# Fitting a nanobody to a pentapeptide repeat protein

The surface covered by this nanobody was a stretch of loops on a pentapeptide repeat-containing protein from Actinomycetes, possibly one domain of a longer chain. Small alanines and glycines alternate there with leucines, asparagines and arginines, offering a binder both backbone to hydrogen-bond with and hydrocarbon to lean on. Every structure and binding effect below was computed, and however plausible, none was measured.

Target: LLLKTSELARAKAPGRKKNPRGAALRGARLSGANLRGANLRGAYLIAADLSRADLRTADLIGADLRDANLRGADLRGAVFLTQPQLNAAHGDPKTHIPPPLTRPTHWT

Starting nanobody: EVQLQASGGGLVQAGGSLRLSCAASRSISELLNIGWYRQAPGKQRELVASISNSDVTSYPDSVKGRFAISRDNAENTVYLQMNSLKPEDTAVYYCNTITLDARGFWGQGTQVTVSS

Backbone model:
Amino acid sequence: LLLKTSELARAKAPGRKKNPRGAALRGARLSGANLRGANLRGAYLIAADLSRADLRTADLIGADLRDANLRGADLRGAVFLTQPQLNAAHGDPKTHIPPPLTRPTHWT
Amino acid sequence: EVQLQASGGGLVQAGGSLRLSCAASRSISELLNIGWYRQAPGKQRELVASISNSDVTSYPDSVKGRFAISRDNAENTVYLQMNSLKPEDTAVYYCNTITLDARGFWGQGTQVTVSS
Repeated sequence: LLLKTSELARAKAPGRKKNPRGAALRGARLSGANLRGANLRGAYLIAADLSRADLRTADLIGADLRDANLRGADLRGAVFLTQPQLNAAHGDPKTHIPPPLTRPTHWT
Repeated sequence: EVQLQASGGGLVQAGGSLRLSCAASRSISELLNIGWYRQAPGKQRELVASISNSDVTSYPDSVKGRFAISRDNAENTVYLQMNSLKPEDTAVYYCNTITLDARGFWGQGTQVTVSS
């Protein structure tokens, strides 16, 4: 699901926030990407392919991970990652999850 | 779209130093991650340094303590300082970025050759 047309019309947020606007990351092809320590606050990562991405210590506060592919991704040390965010995504046994989060039961 | 220009390679004796530069065509403060990779003949490309949009740096053990990545936002340039160079550091070095809209871009490589 890619929602980029509606997001491209959104007005620019105030201040110095340079985080990605949601449309740019919906369905993003980020398999294997090095995103260690990246600031992804509020990012729209709906249906993004983050398989095998290095997300260690990344800041995911408020990020939308619905249907994101996290198979094999490394989320150790991810900042402010919540259980509902993880539950909305897809992972596998190789996905590394920071404590105290638990592996969603729908992951295979 | 981001264009990346890597430069600063050359021939250097073992124990020497080189500083690589990666100039970006747009503000580097708008990039999620910038990394340096290298590829020696017959080997897979490997990450040697990266810096995030939160200034988190990362290095593999093979170069930790010898290589340092830094950025200068005013010059839109990322640097790789390579010290205590060894013949096994001989490779083509590439810079890479991931933009705020999640697109990956690679620069052209710059050859580093370390003689014994």

Numbering runs sequentially along each chain and follows no antibody scheme. At the start, the nanobody's CDR1 and CDR2 loops met the target between N34 and L40, while CDR3 rested on target L30 and A33. Substitutions are always in the nanobody, and "the parent" means the best design up to that point.

1. The V56R variant was predicted to bind the target worse than the parent, and was dropped. In CDR2, V56 had rested against target G37, whereas the arginine variant could not be placed with confidence. Glycine has no side chain, so the surface there probably suits a compact hydrophobic group better than a long, charged one.

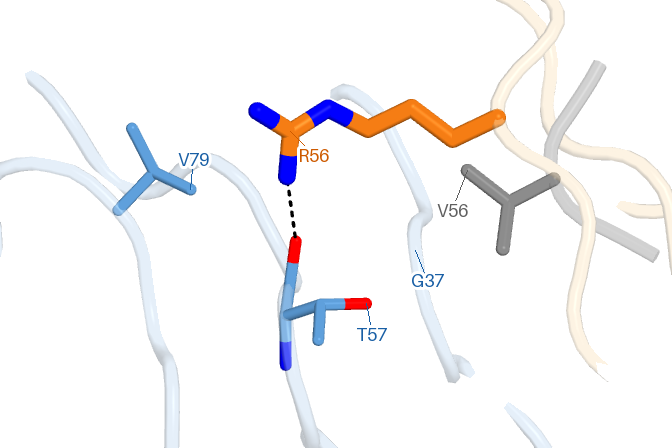
V56R near target G37, T57 and V79, with the old side chain in gray, the new one in orange and target residues in blue. Dashes in these pictures mark polar contacts in a single prediction; a bond that most other predictions lack is treated as absent in the text.

2. With S52R and L100F, predicted affinity was far lower than the parent's. S52, in CDR2, had nestled against target G37 and hydrogen-bonded to its backbone, while L100, in CDR3, only grazed target L25. No reliable binding arrangement emerged. Crowding at the serine's close contact was a plausible cause, but this pair alone could not assign blame.

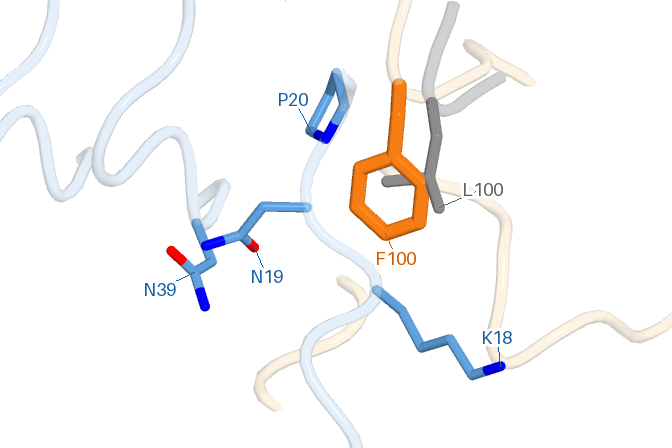
L100F laid onto the parent's pose, with target K18, N19, P20 and N39.

3. Under I98D and D101Y, both in CDR3, modelled binding was far worse. I98 had made a hydrophobic contact with target A33, and D101 had merely brushed target A24 and L25. The variant's position on the target was uncertain. A carboxylate is costly to bury against alanine, although the bulky tyrosine may also have interfered.

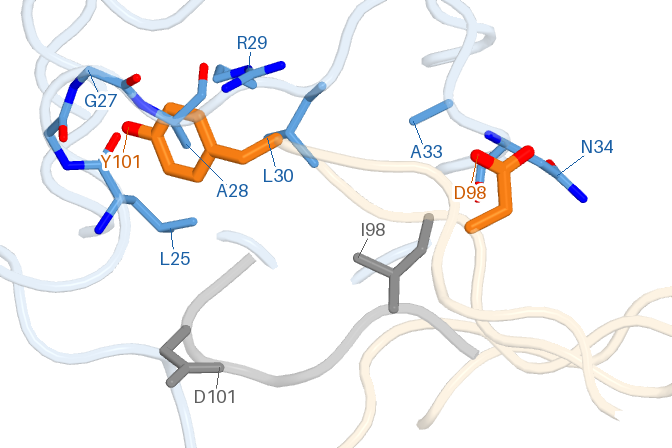
I98D and D101Y laid onto the parent's pose, with target residues including L25, L30 and A33.

4. Here N33R and D101G lowered predicted binding sharply. N33, in CDR1, had hydrogen-bonded to the backbone of target N34, and no convincing complex was found after the change. Arginine may have been too long for that bond, or glycine may have loosened CDR3.

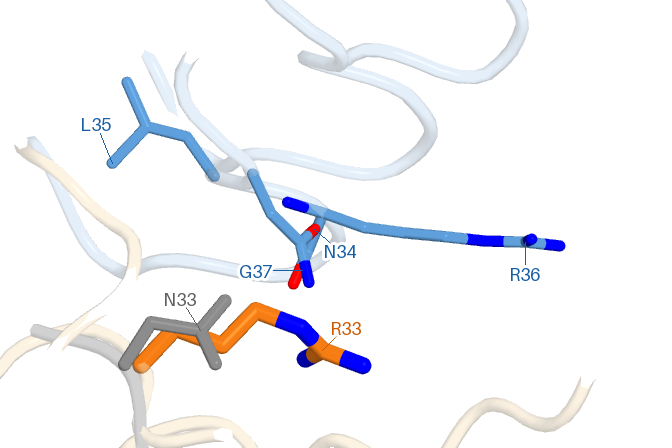
N33R laid onto the parent's pose, with target N34, L35, R36 and G37.

5. S50K with S52T, set against the parent, gave the parent a large predicted advantage. These two CDR2 serines had hydrogen-bonded to target N34 and the backbone of target G37, respectively. The variant had no dependable pose. Lysine adds length and charge, and threonine keeps the hydroxyl but adds a methyl, so either might have disturbed a close fit.

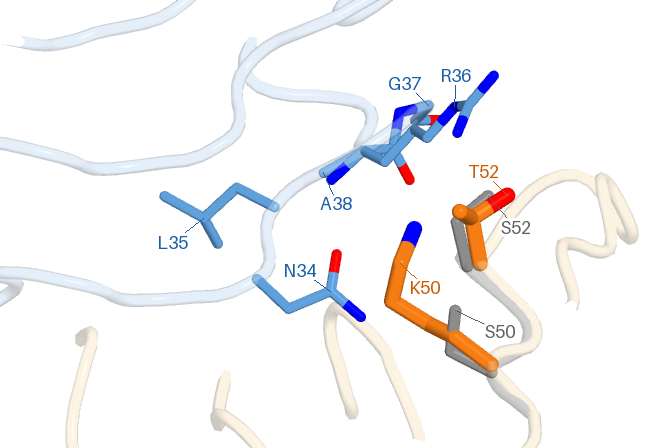
S50K and S52T laid onto the parent's pose, with target N34 through A38.

6. The N53V variant was expected to bind far worse. N53, in CDR2, had lain against target N39 and hydrogen-bonded to its backbone, and with valine the complex could not be modelled confidently. Valine is similar in size but has no polar group, which suggested that the hydrogen bond mattered.

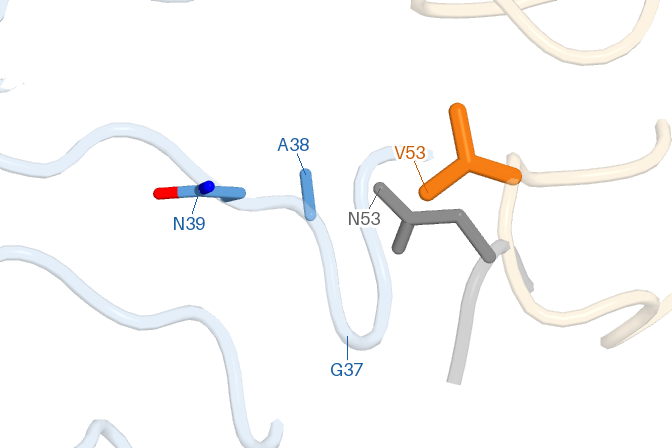
N53V with target G37, A38 and N39.

7. For S52R alone, computed affinity was far lower than the parent's, again without a trustworthy pose. This substitution was therefore enough to account for variant 2. A serine tucked against the backbone of target G37 probably left no room for arginine. The starting design remained the parent.

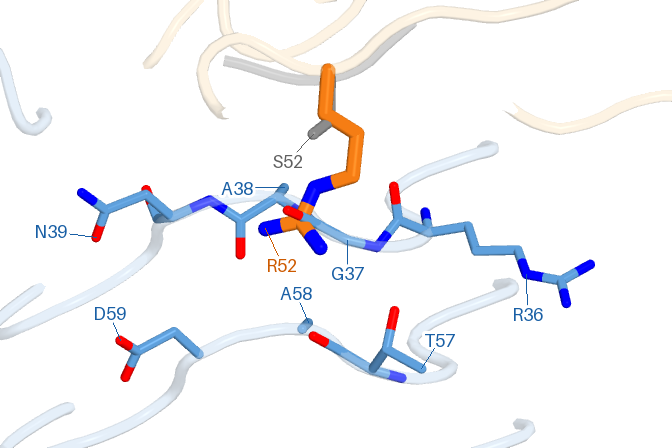
S52R laid onto the parent's pose, with target residues including R36, G37, A38 and N39.

8. Under V56I and G104R, predicted binding was better, and this variant became the parent. I56 sat against target G37 just as valine had. In CDR3, G104 had made no lasting contact, but R104 hydrogen-bonded to the backbones of target R29 and S31 and lay across target L30 and A33. Arginine's tip can donate to several carbonyls while its stem covers hydrophobic groups. That made it a tempting explanation, though neither substitution was tested alone.

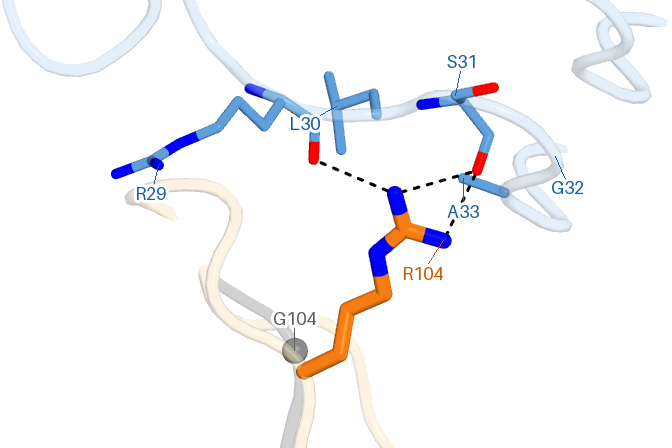
G104R with target R29 through A33.

9. Here S58D lowered predicted binding, so the serine stayed. In CDR2, S58 had leaned on target R36. Aspartate kept that contact and formed salt bridges with target R36 and R56, but also came close to the negative charge of target D54. Repulsion, along with the cost of stripping water from a carboxylate, may have outweighed both the salt bridges and the small contact gains in CDR3.

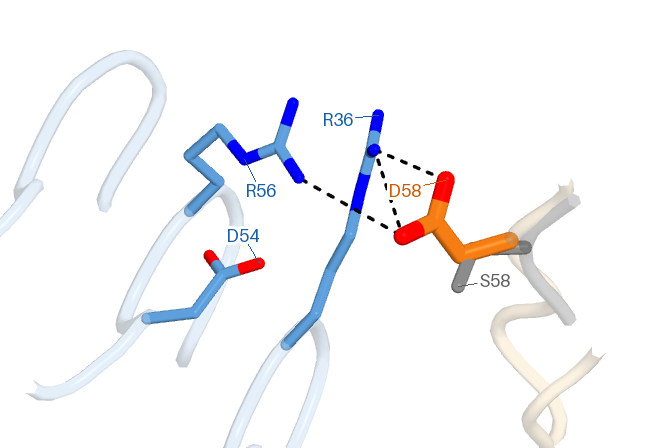
S58D with target R36, D54 and R56.

10. A102L versus the parent came out in the variant's favor in the predictions, and it was carried forward. In CDR3, A102 had touched only target L30, whereas leucine reached target P14, G15 and A28 as well. Nearby, nanobody L100 gained a backbone-to-backbone hydrogen bond with target G15, and I98 shifted from target A33 to L35. The larger side chain apparently filled a nonpolar space between two stretches of the target.

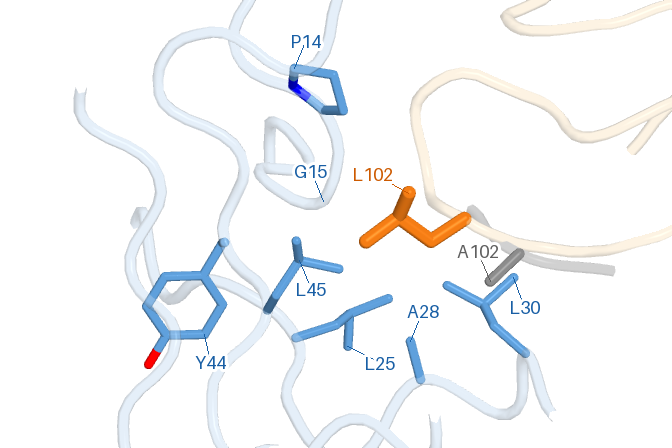
A102L with target residues including P14, G15, A28 and L30.

11. The variant with S54E and I98L was predicted to bind far worse than the new parent. S54, in CDR2, had only skimmed target G37 to N39. Glutamate formed a salt bridge with target K17 and a hydrogen bond with target N39, while L98 kept the contact with target L35. CDR3 picked up target K18 and P20, but L100 lost its bond to target G15, N53 its packing on target N39, and L32 its contact with target L40. The new contacts seemed to come at the expense of the existing fit, and either substitution could have been responsible.

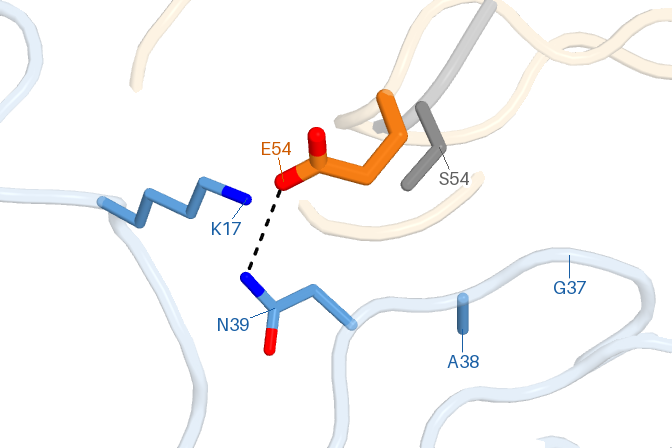
S54E with target K17, G37, A38 and N39.

12. With S54R, modelled affinity was far lower than the parent's, and the nanobody sat differently on the target. Arginine hydrogen-bonded to the backbones of target G32 and R52 and lay against target N34, away from the serine's former neighbors. Both charges had now fared poorly at position 54, hinting that length was the problem, although the glutamate had not been tested alone.

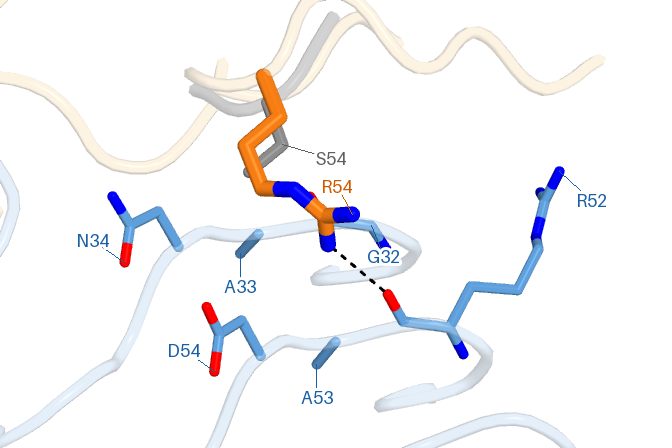
S54R with the parent laid onto the new pose, showing target residues including G32, N34 and R52.

13. Under S52Y and I98P, computed binding was far worse, and no credible complex formed. S52 had been bonded to the backbone of target G37, and I98 had rested on target L35. Tyrosine fitted the pattern of larger residues faring badly at position 52, but proline could also have bent CDR3.

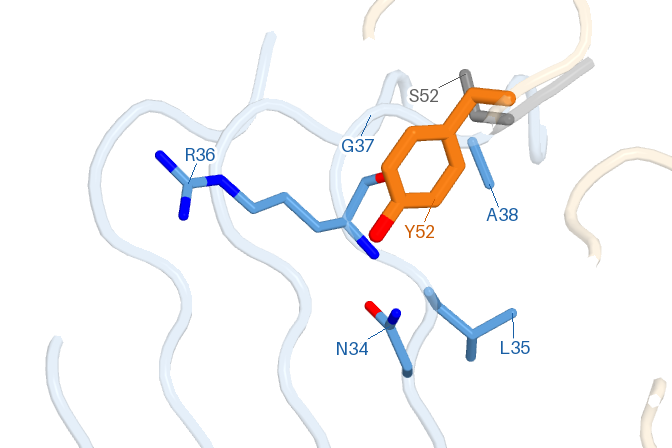
S52Y laid onto the parent's pose, with target N34 through A38.

14. Here L100V kept predicted binding about steady, and the parent was retained. Valine gave up leucine's packing against target K12 and P14 but preserved the hydrogen bond to target G15. That bond joins two backbones, so it need not depend on the side chain.

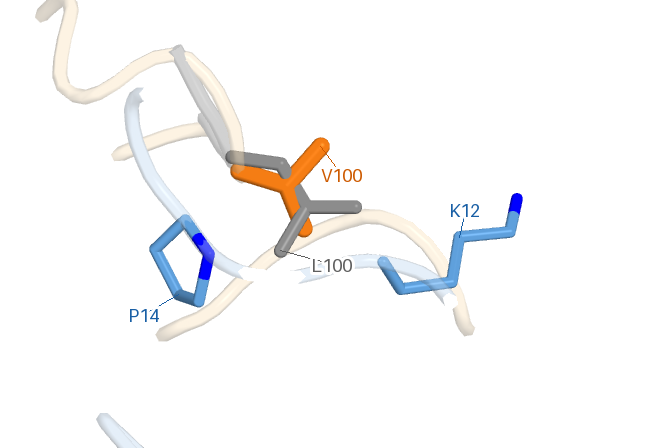
L100V with target K12 and P14.

15. L100G against the parent was roughly a tie in the predictions, and leucine again stayed. The backbone bond to target G15 survived even without a side chain, supporting the idea that leucine's packing added little. Elsewhere, S58 gained a hydrogen bond to target R36 and L32 lost touch with target L40.

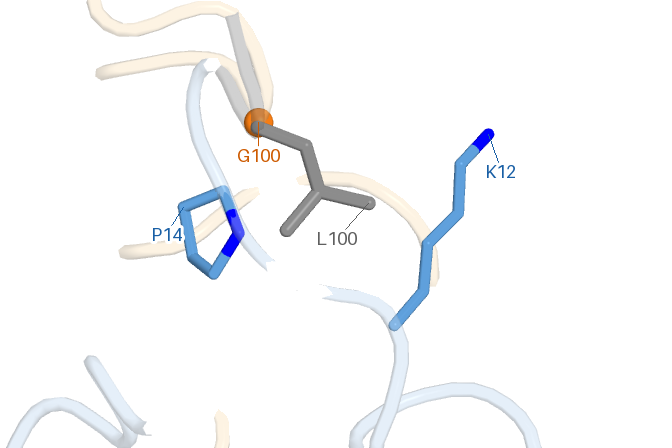
L100G with target K12 and P14.

16. The variant with L32F and the reversal I56V was expected to bind far worse. In CDR1, L32 had touched both target P14 and L40, but phenylalanine kept only L40, and nanobody L102 lost target P14 too. V56 still met target G37. The rigid ring may have disrupted the fit around the proline, though the return to valine could also have contributed.

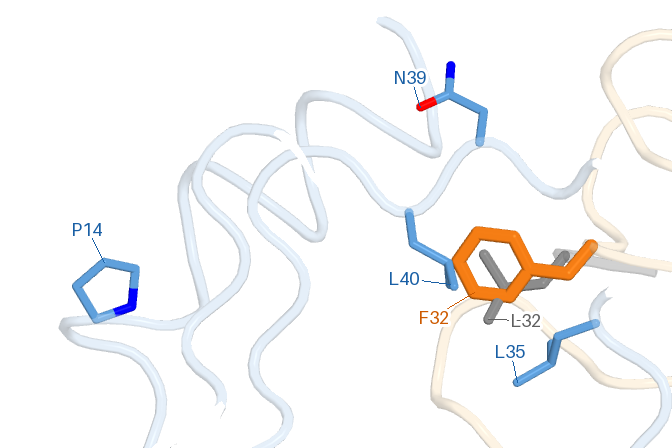
L32F with target P14, L35, N39 and L40.

17. For N33Y, predicted affinity was far lower than the parent's. Tyrosine lay against target N34 but lost the hydrogen bond that asparagine had made to its backbone. Its hydroxyl probably reached too far to take over, and a new contact between I98 and target L30 did not compensate.

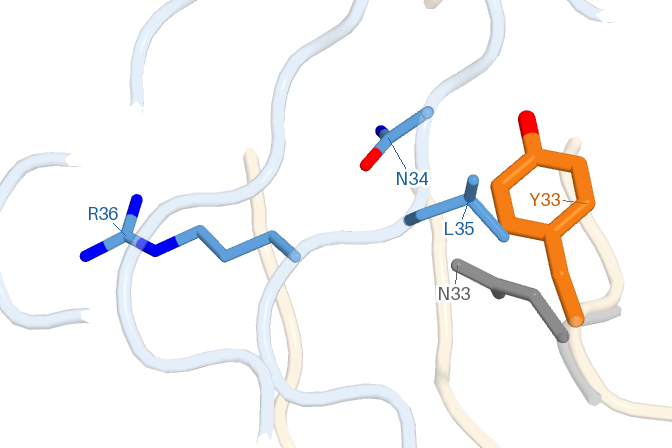
N33Y with target N34, L35 and R36.

18. Under N33S, modelled binding was essentially unaffected, and the parent was kept. Serine preserved the hydrogen bond to the backbone of target N34, while S52 added a contact with target A38. Alongside the tyrosine and arginine variants, this suggested that position 33 needs a short polar side chain, with asparagine and serine both adequate.

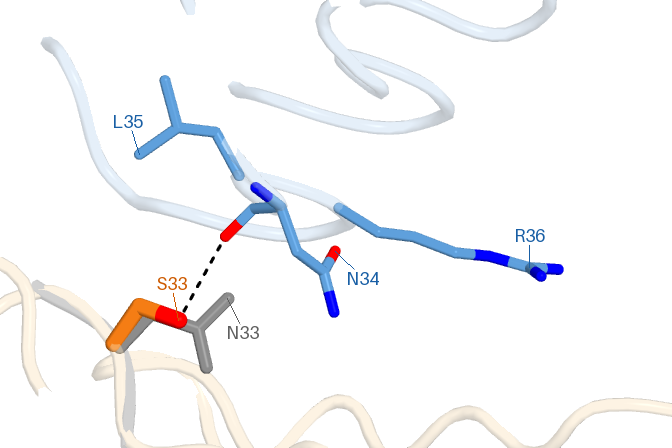
N33S with target N34, L35 and R36.

The best design was variant 10, carrying V56I, A102L and G104R. It was predicted to bind far better than the starting nanobody, with moderate confidence in the modelled interface.

Final nanobody: EVQLQASGGGLVQAGGSLRLSCAASRSISELLNIGWYRQAPGKQRELVASISNSDITSYPDSVKGRFAISRDNAENTVYLQMNSLKPEDTAVYYCNTITLDLRRFWGQGTQVTVSS

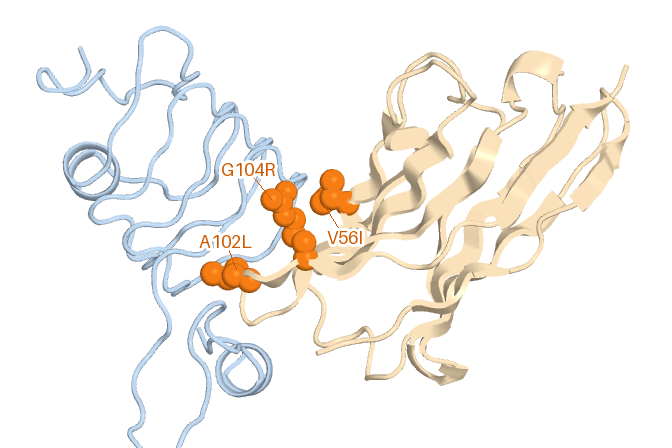
The final complex, with the target in pale blue, the nanobody in pale orange and the side chains that differ from the start as orange spheres.

Against this target, the predictions favor short polar side chains along the stretch from N34 to N39. On the nanobody, that means asparagine or serine at 33, serines at 50 and 52, and asparagine at 53, mostly hydrogen-bonding to the target's backbone. They also favor aliphatic packing around that core, most clearly leucine at 102 against target P14, G15, A28 and L30. The best design also had leucine at 32, isoleucines at 56 and 98, and arginine at 104 reaching the backbone of target R29 and S31, though their individual contributions were not isolated. Position 100 appears to contribute through its backbone and tolerates smaller residues. The predictions argue against bulky side chains at 33, 52 and 54, a nonpolar one at 53, arginine at 56, and aspartate at 58, where tempting salt bridges lie beside a like charge.